Client: The target is the molybdopterin synthase sulfur carrier subunit from Thermocladium: MRIKVWFLATLFNLAGDLWINMAVPDGATINDLLQAISNIKPAVIHAVMDGERLKRDYIITVNGRDIAFLSGSMTVLREGDEVAIFPSLILS

The starting nanobody, numbered sequentially, is: EVQLVESGGGLVQAGGSLRLFCAASGFTFSNYALAWLRQAPGKRREWVALILTNGSTLYADSVKDRFTISRDNAKNTVSLQMNSLKPEDTAIYFCAREDDNGNPLWGQGTQVTVSS

Structure prediction before any mutation:
Amino acid sequence: MRIKVWFLATLFNLAGDLWINMAVPDGATINDLLQAISNIKPAVIHAVMDGERLKRDYIITVNGRDIAFLSGSMTVLREGDEVAIFPSLILS
Amino acid sequence: EVQLVESGGGLVQAGGSLRLFCAASGFTFSNYALAWLRQAPGKRREWVALILTNGSTLYADSVKDRFTISRDNAKNTVSLQMNSLKPEDTAIYFCAREDDNGNPLWGQGTQVTVSS
């Protein structure tokens, strides 16, 4: 399935792209997507991850909804989902 | 041919408001997410706001609660309402659409200048 990923705020400059299309297996989660991104944009993953965990000052949304209000990193993705990744200075 | 044309910029005093418009043509507008970015003199282009195909909105922290992005799919426009403007909001503002290459498609931009 195809997922649109947006790199927003300071991640835009780090990724070198504002968005990318990612191919992931059907039933993939946010964890699986992050692993797929690490293969093509490792600098982005290094900036947002602390080991296997998303750093607390970064937000991931699926179709505009923060995954904290879904199933977190285990949130299941669907064909054509729009995923955005960005830092939030308010959450320091 | 795909075109995005920004307008509505101008000179405004700090604390004032402006509304920017982006007119889109040459594509099925409702199928695309659209963003506003800005570039101040001597700085890198930065993201300001994003409106998704489902109408959900995301904002940079520096403009949250002051700027509102909206879209009118009937008129093929996206707009940016800017309230409580600050001198640091001074920049050229660009409307952007996603493309197949991951680079924004944008026009020449519209200048916003906020005087203190």

Consultant: Every structure and binding effect here is predicted by computation, not measured.

Client: Binder L52, in CDR2, packs against the target's N63 and E82. How does the substitution L52Q compare with the starting design, our template?

Consultant: It is predicted to underperform, with no reliable binding pose. Leucine probably supplies a shaped, nonpolar surface that glutamine cannot, despite the polar neighbors.

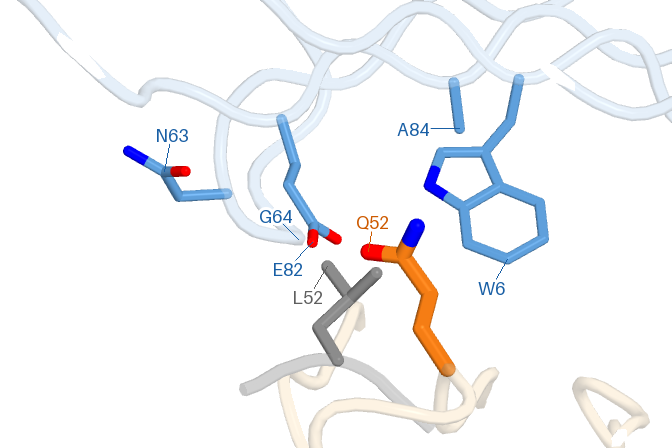
L52Q beside target N63 and E82, with the old side chain gray, the new one orange and target residues blue. Only one of the repeated predictions is pictured each time, with dashes for its possible hydrogen bonds; the text counts only contacts that most of the models share.

Client: D99, in CDR3, only grazes target W19. How would a candidate carrying D99M fare?

Consultant: Likely on par, so the template stays. Methionine also just brushes W19, suggesting that this side chain contributes little. Elsewhere, binder S56 loses its hydrogen bond to the target's N63 backbone.

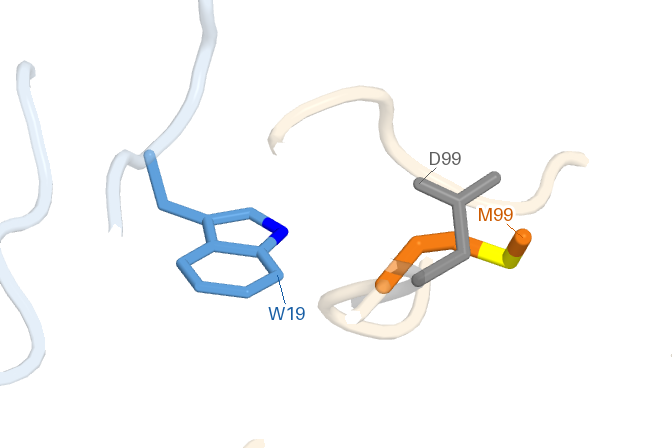
D99M near target W19.

Client: In CDR2, S56 makes that bond in the template, and L58 rests on target F86. Do S56A and L58Y together hurt binding?

Consultant: No, they are predicted to help, and this becomes the template. Y58 packs against the target's L8, T61, A84 and F86, and hydrogen-bonds to T61 and the G64 backbone. A56 merely skims G64. Framework W47 gains target L18, while framework D61 loses a bond to the target's L89 backbone. Tyrosine's ring and hydroxyl plausibly suit this mixed surface, though neither substitution is isolated.

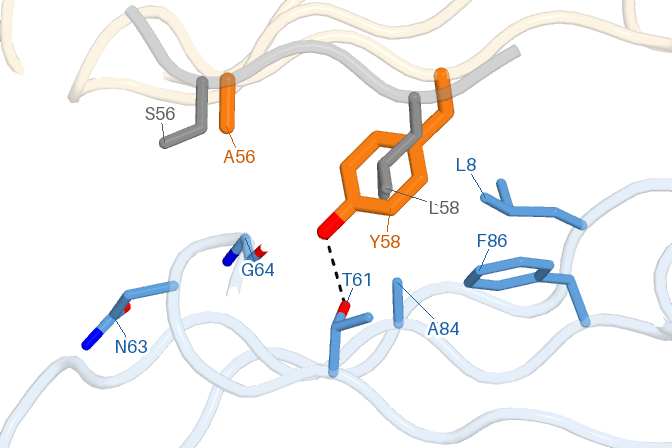
L58Y and S56A near target L8, T61, G64 and F86.

Client: L52 lies against target N63 and E82, and CDR3's G102 brushes target D17, W19 and I20. L52N with G102F: gain, loss or wash?

Consultant: A large predicted loss, without a dependable pose. Asparagine again makes position 52 polar, and phenylalanine may crowd the target around W19. Either could be responsible.

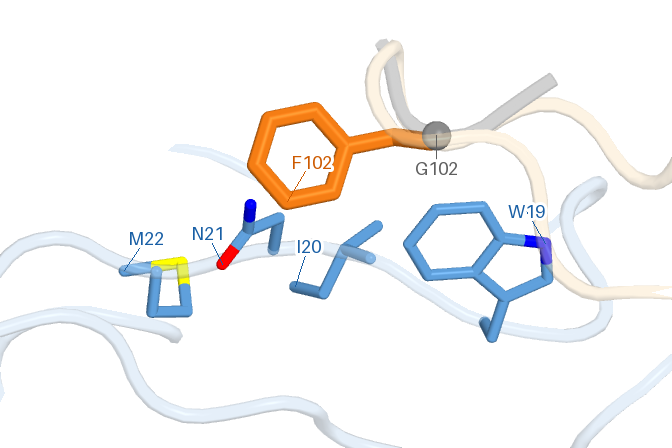
G102F overlaid on the template's pose, near target W19, I20 and N21.

Client: CDR1's A33 touches target W6, CDR2's L50 touches W6 and L8, and D99 grazes W19. Is it correct that A33L, L50Y and D99Y together outperform the template?

Consultant: Incorrect; they are predicted to do far worse, and no convincing complex forms. Two larger side chains beside W6 may overfill a close fit, but the three effects cannot be separated.

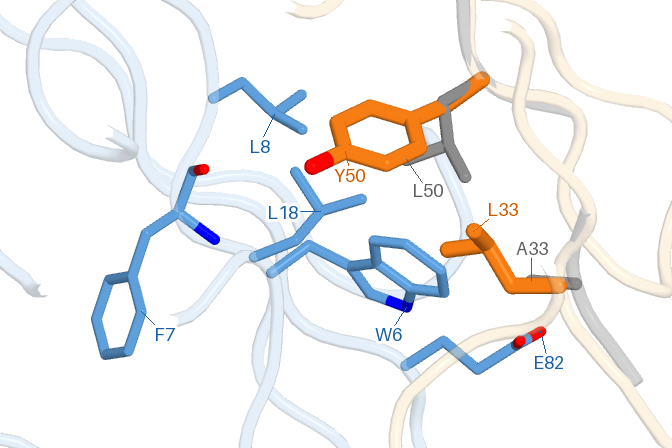
L50Y and A33L overlaid on the template's pose, near target W6 and L8.

Client: In CDR2, T53 packs on target E82 and hydrogen-bonds to it through both side chain and backbone, while A56 skims target G64. Does a candidate with T53N and A56L hold on more tightly?

Consultant: Seemingly not; its predicted grip loosens greatly, leaving the pose uncertain. Asparagine may misplace the bond that threonine's hydroxyl offers the carboxylate, or leucine may lack room beside G64.

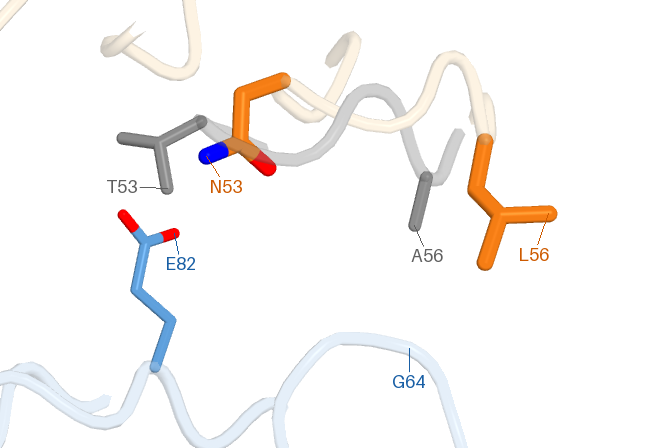
T53N and A56L near target E82 and G64.

Client: A33 and L50 both meet target W6, L50 also meets L8, and CDR3's R97 lightly touches W19. How do A33R, L50V and R97H affect the binder?

Consultant: They probably underperform the template badly, with no trustworthy pose. Arginine brings bulk and charge to W6, while valine shortens the reach toward L8. The fit here may depend on size as well as hydrophobicity.

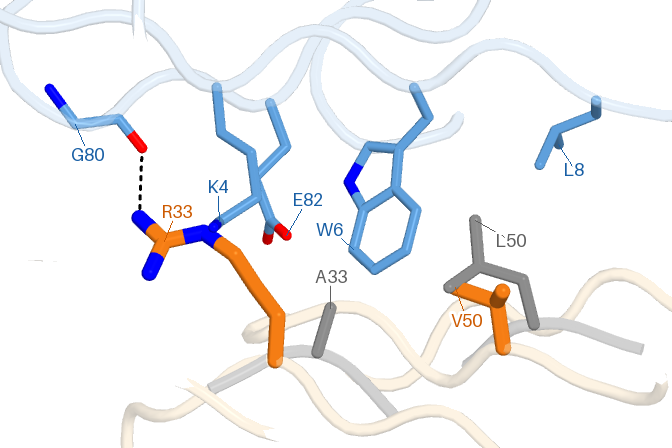
A33R and L50V near target W6 and L8.

Client: CDR3's E98 forms a salt bridge with target K4 and packs on K4, W6 and W19, close to the like-charged E82. N103 grazes W19, and L52 meets N63 and E82. How would L52H, E98V and N103V fare?

Consultant: Likely far worse, with no settled pose. Valine cannot keep the salt bridge, and position 52 loses leucine again, so there are at least two plausible causes.

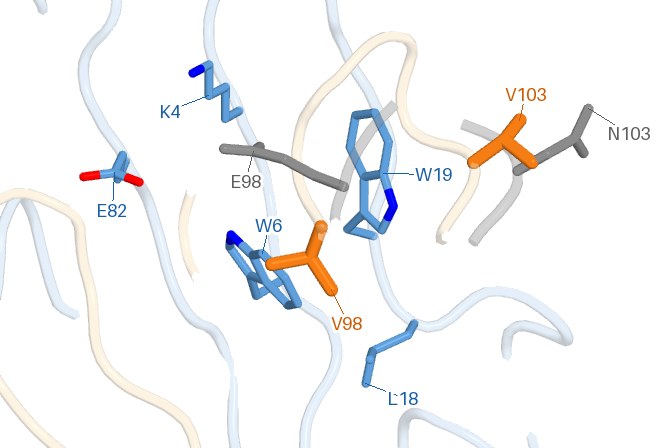
E98V and N103V overlaid on the template's pose, near target K4, W6 and W19.

Client: A33 sits against target W6. Does A33P alone hurt binding?

Consultant: Yes, severely in the prediction, which finds no reliable pose. Proline adds bulk, removes a backbone NH and may distort CDR1. Together with the leucine and arginine candidates, this suggests that little besides alanine fits here.

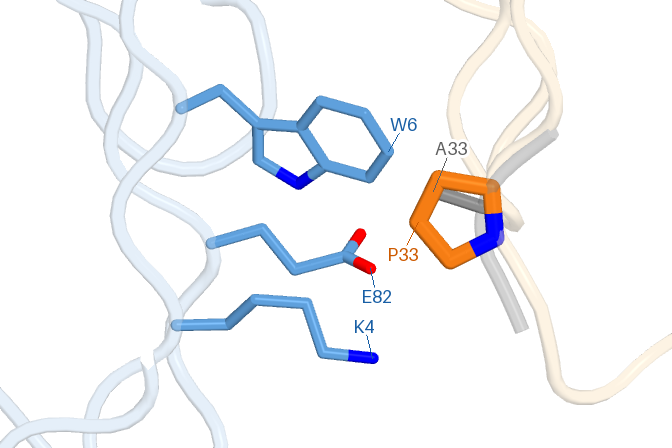
A33P beside target W6.

Client: L50 packs on target W6 and L8. In CDR3, D100 brushes target W19 and N21, and G102 brushes D17, W19 and I20. L50F, D100E and G102K: gain, loss or wash?

Consultant: A heavy predicted loss, with the pose unresolved. All three add bulk. Phenylalanine may be too broad for leucine's space, though the CDR3 substitutions could matter as much.

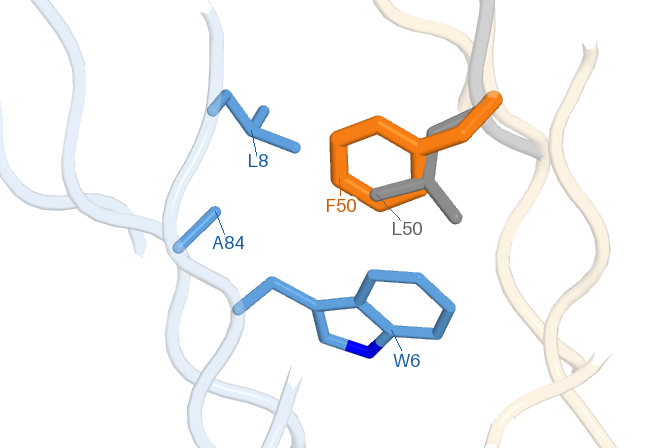
L50F near target W6, L8 and A84.

Client: E98 pairs with target K4 and lies against W6 and W19, while N103 barely reaches W19. Is it correct that E98D with N103D outperforms the template?

Consultant: Correct, as predicted, and both substitutions enter the template. D98 keeps the salt bridge and packing, and remains near target E82. D103 still only grazes W19, but binder D100 gains a hydrogen bond to target N21. The shorter acid may seat CDR3 better, although these contacts don't establish which substitution helps.

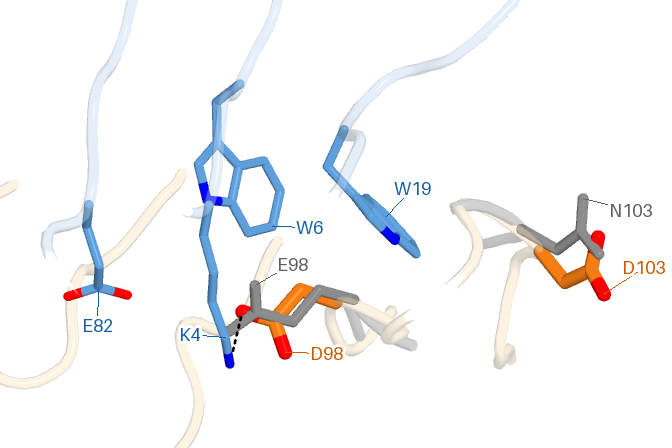
E98D and N103D near target K4, W6, W19 and E82.

Client: L52 still packs against target N63 and E82. Does L52D hold on more tightly?

Consultant: Seemingly not; predicted binding weakens sharply, and no credible pose remains. Aspartate gives up nonpolar packing, like the other replacements here, and probably adds repulsion from E82.

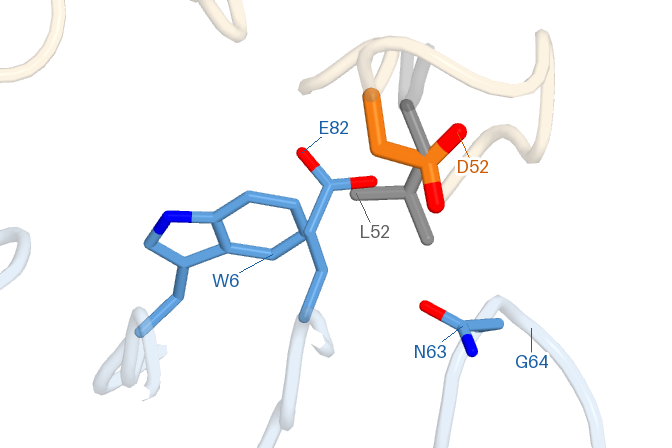
L52D near target N63 and E82.

Client: L50 contacts target W6 and L8, and D98 bridges to K4 while packing on W6 and W19. How do L50Q and D98S compare with the template?

Consultant: They probably fall far short, with no dependable pose. Glutamine puts an amide on a hydrophobic patch, and serine removes the charge facing K4. Either might be enough.

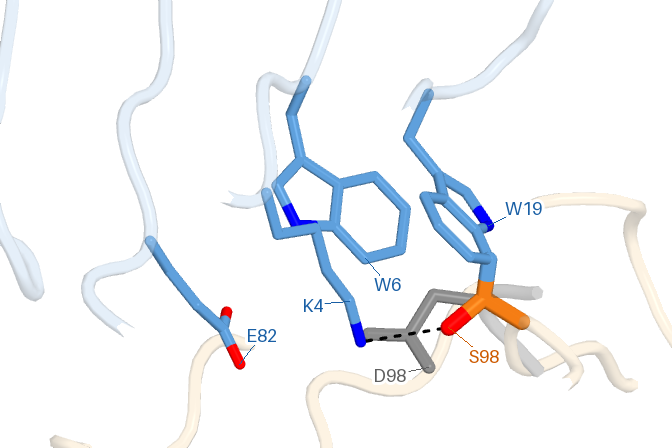
D98S near target K4, W6 and W19.

Client: CDR1's N31 and Y32 barely reach target K4. Y58 packs on target L8, T61, A84 and F86, and bonds to T61 and the G64 backbone. How would N31G, Y32E and Y58H fare?

Consultant: Likely better, giving a new template. G31 and E32 make no lasting target contact. H58 keeps L8, A84, F86 and the T61 bond, but loses the G64 bond. Binder A35 gains packing on target W6, and P104 on W19, while T53 stops packing on E82, and D98 on K4 and W6. The contacts don't clearly explain the gain; CDR1 may act indirectly.

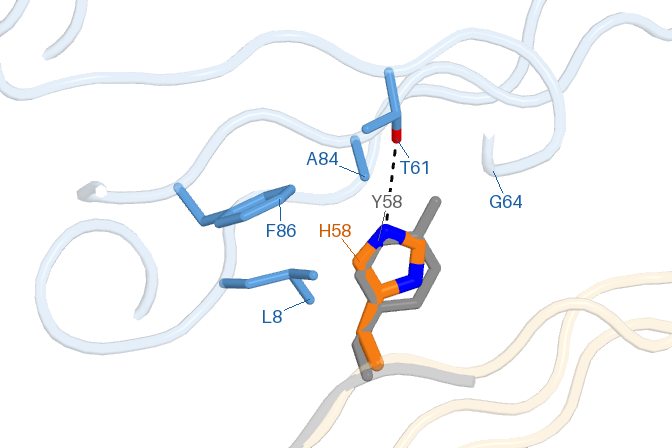
Y58H near target L8, T61, G64, A84 and F86.

Client: CDR1's A35 now touches target W6, L50 touches W6 and L8, and G102's backbone bonds to target N21. Do A35S, L50F and G102P hurt binding?

Consultant: Yes, greatly by prediction, and no clear pose emerges. Serine adds polarity beside W6, phenylalanine adds bulk, and proline constrains a backbone that bonds to the target. None can be singled out.

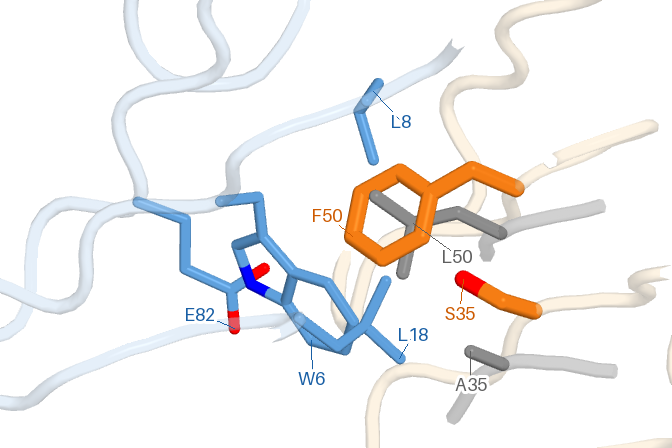
L50F and A35S near target W6 and L8.

Client: G31 has no steady contact with the target. G31N, restoring the original residue: gain, loss or wash?

Consultant: A predicted loss. N31 makes no steady contact either, but binder A35 loses target W6 and A96 loses W19, while T53 regains packing on E82. Glycine may permit a loop shape that seats other residues better.

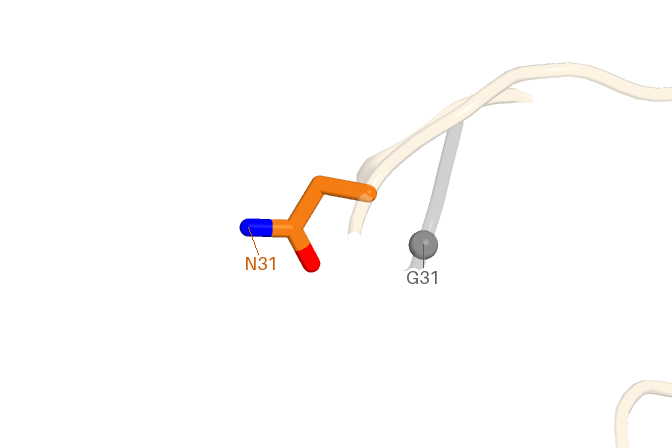
G31N, with no target residue close enough to be drawn.

Client: H58 packs on target L8, A84 and F86 and bonds to T61. Is it correct that H58Y outperforms the template?

Consultant: Correct, according to the prediction, and it becomes the template. Tyrosine retains those contacts and restores the bond to the G64 backbone, probably through its longer reach. The earlier gain with histidine therefore likely came from the accompanying CDR1 substitutions.

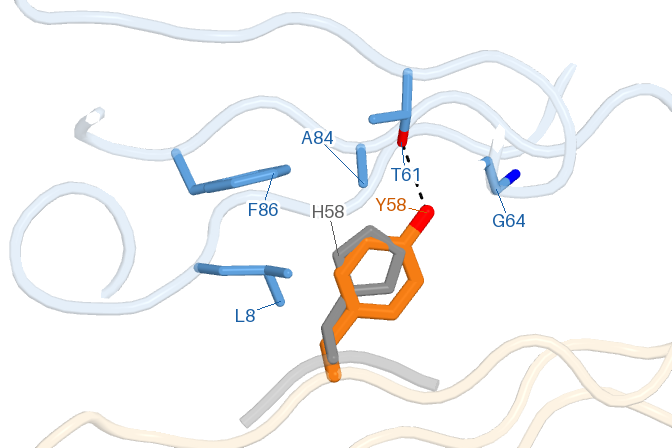
H58Y near target L8, T61, G64, A84 and F86.

Client: Y58 holds those contacts, while D98 bridges to target K4, packs on W19 and hydrogen-bonds to W19 and N21. Does Y58L with D98E hold on more tightly?

Consultant: Seemingly not; its predicted grip loosens. L58 touches only F86, and E98 keeps its other contacts but loses the hydrogen bond to W19. Binder W47, A96 and G102 also lose contacts with target L18, W19 and N21, respectively. Both substitutions plausibly contribute.

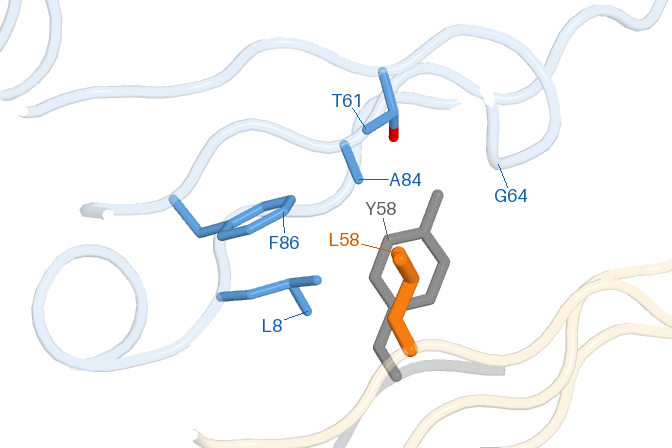
Y58L near target L8, T61, G64, A84 and F86.

Client: Which design is best overall?

Consultant: The current template, carrying N31G, Y32E, S56A, L58Y, E98D and N103D. It is predicted to bind far better than the start, with a confidently modelled interface: EVQLVESGGGLVQAGGSLRLFCAASGFTFSGEALAWLRQAPGKRREWVALILTNGATYYADSVKDRFTISRDNAKNTVSLQMNSLKPEDTAIYFCARDDDNGDPLWGQGTQVTVSS

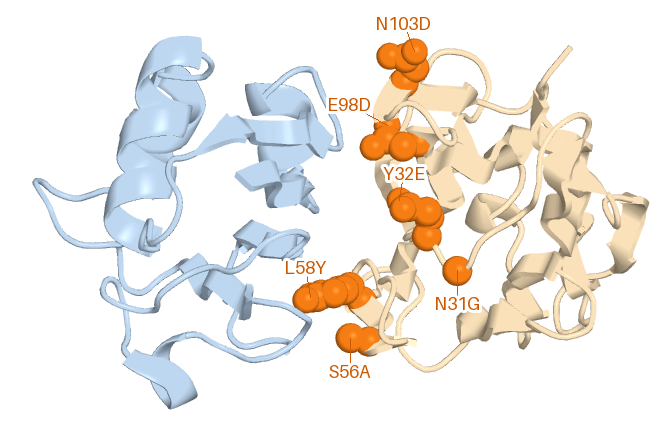
The final complex, with the target pale blue, the binder pale orange and side chains that differ from the start as orange spheres.

Client: What does this target want from a binder?

Consultant: The predictions favor a close nonpolar fit around the target's W6 and L8, from small alanines at binder positions 33 and 35 and leucine at 50. Framework L37 and W47 extend that surface toward target A9, F12 and L18.

In CDR2, they favor leucine at 52 against target N63 and E82, with T53 bonding to E82 and N54 to the N63 backbone. Position 58 does best with tyrosine, whose ring covers target L8, A84 and F86 while it bonds to T61 and G64.

In CDR3, the favored design has a short acid at 98 for target K4, W19 and N21, glycine at 102, and A96 and P104 against W19. Glycine at 31 appears to help indirectly.

The predictions argue against polar or charged residues at 52 and proline at 33. With less certainty, since these substitutions come in combinations, they also disfavor bulk at 33 or 102, replacing L50 or T53, and removing the charge at 98.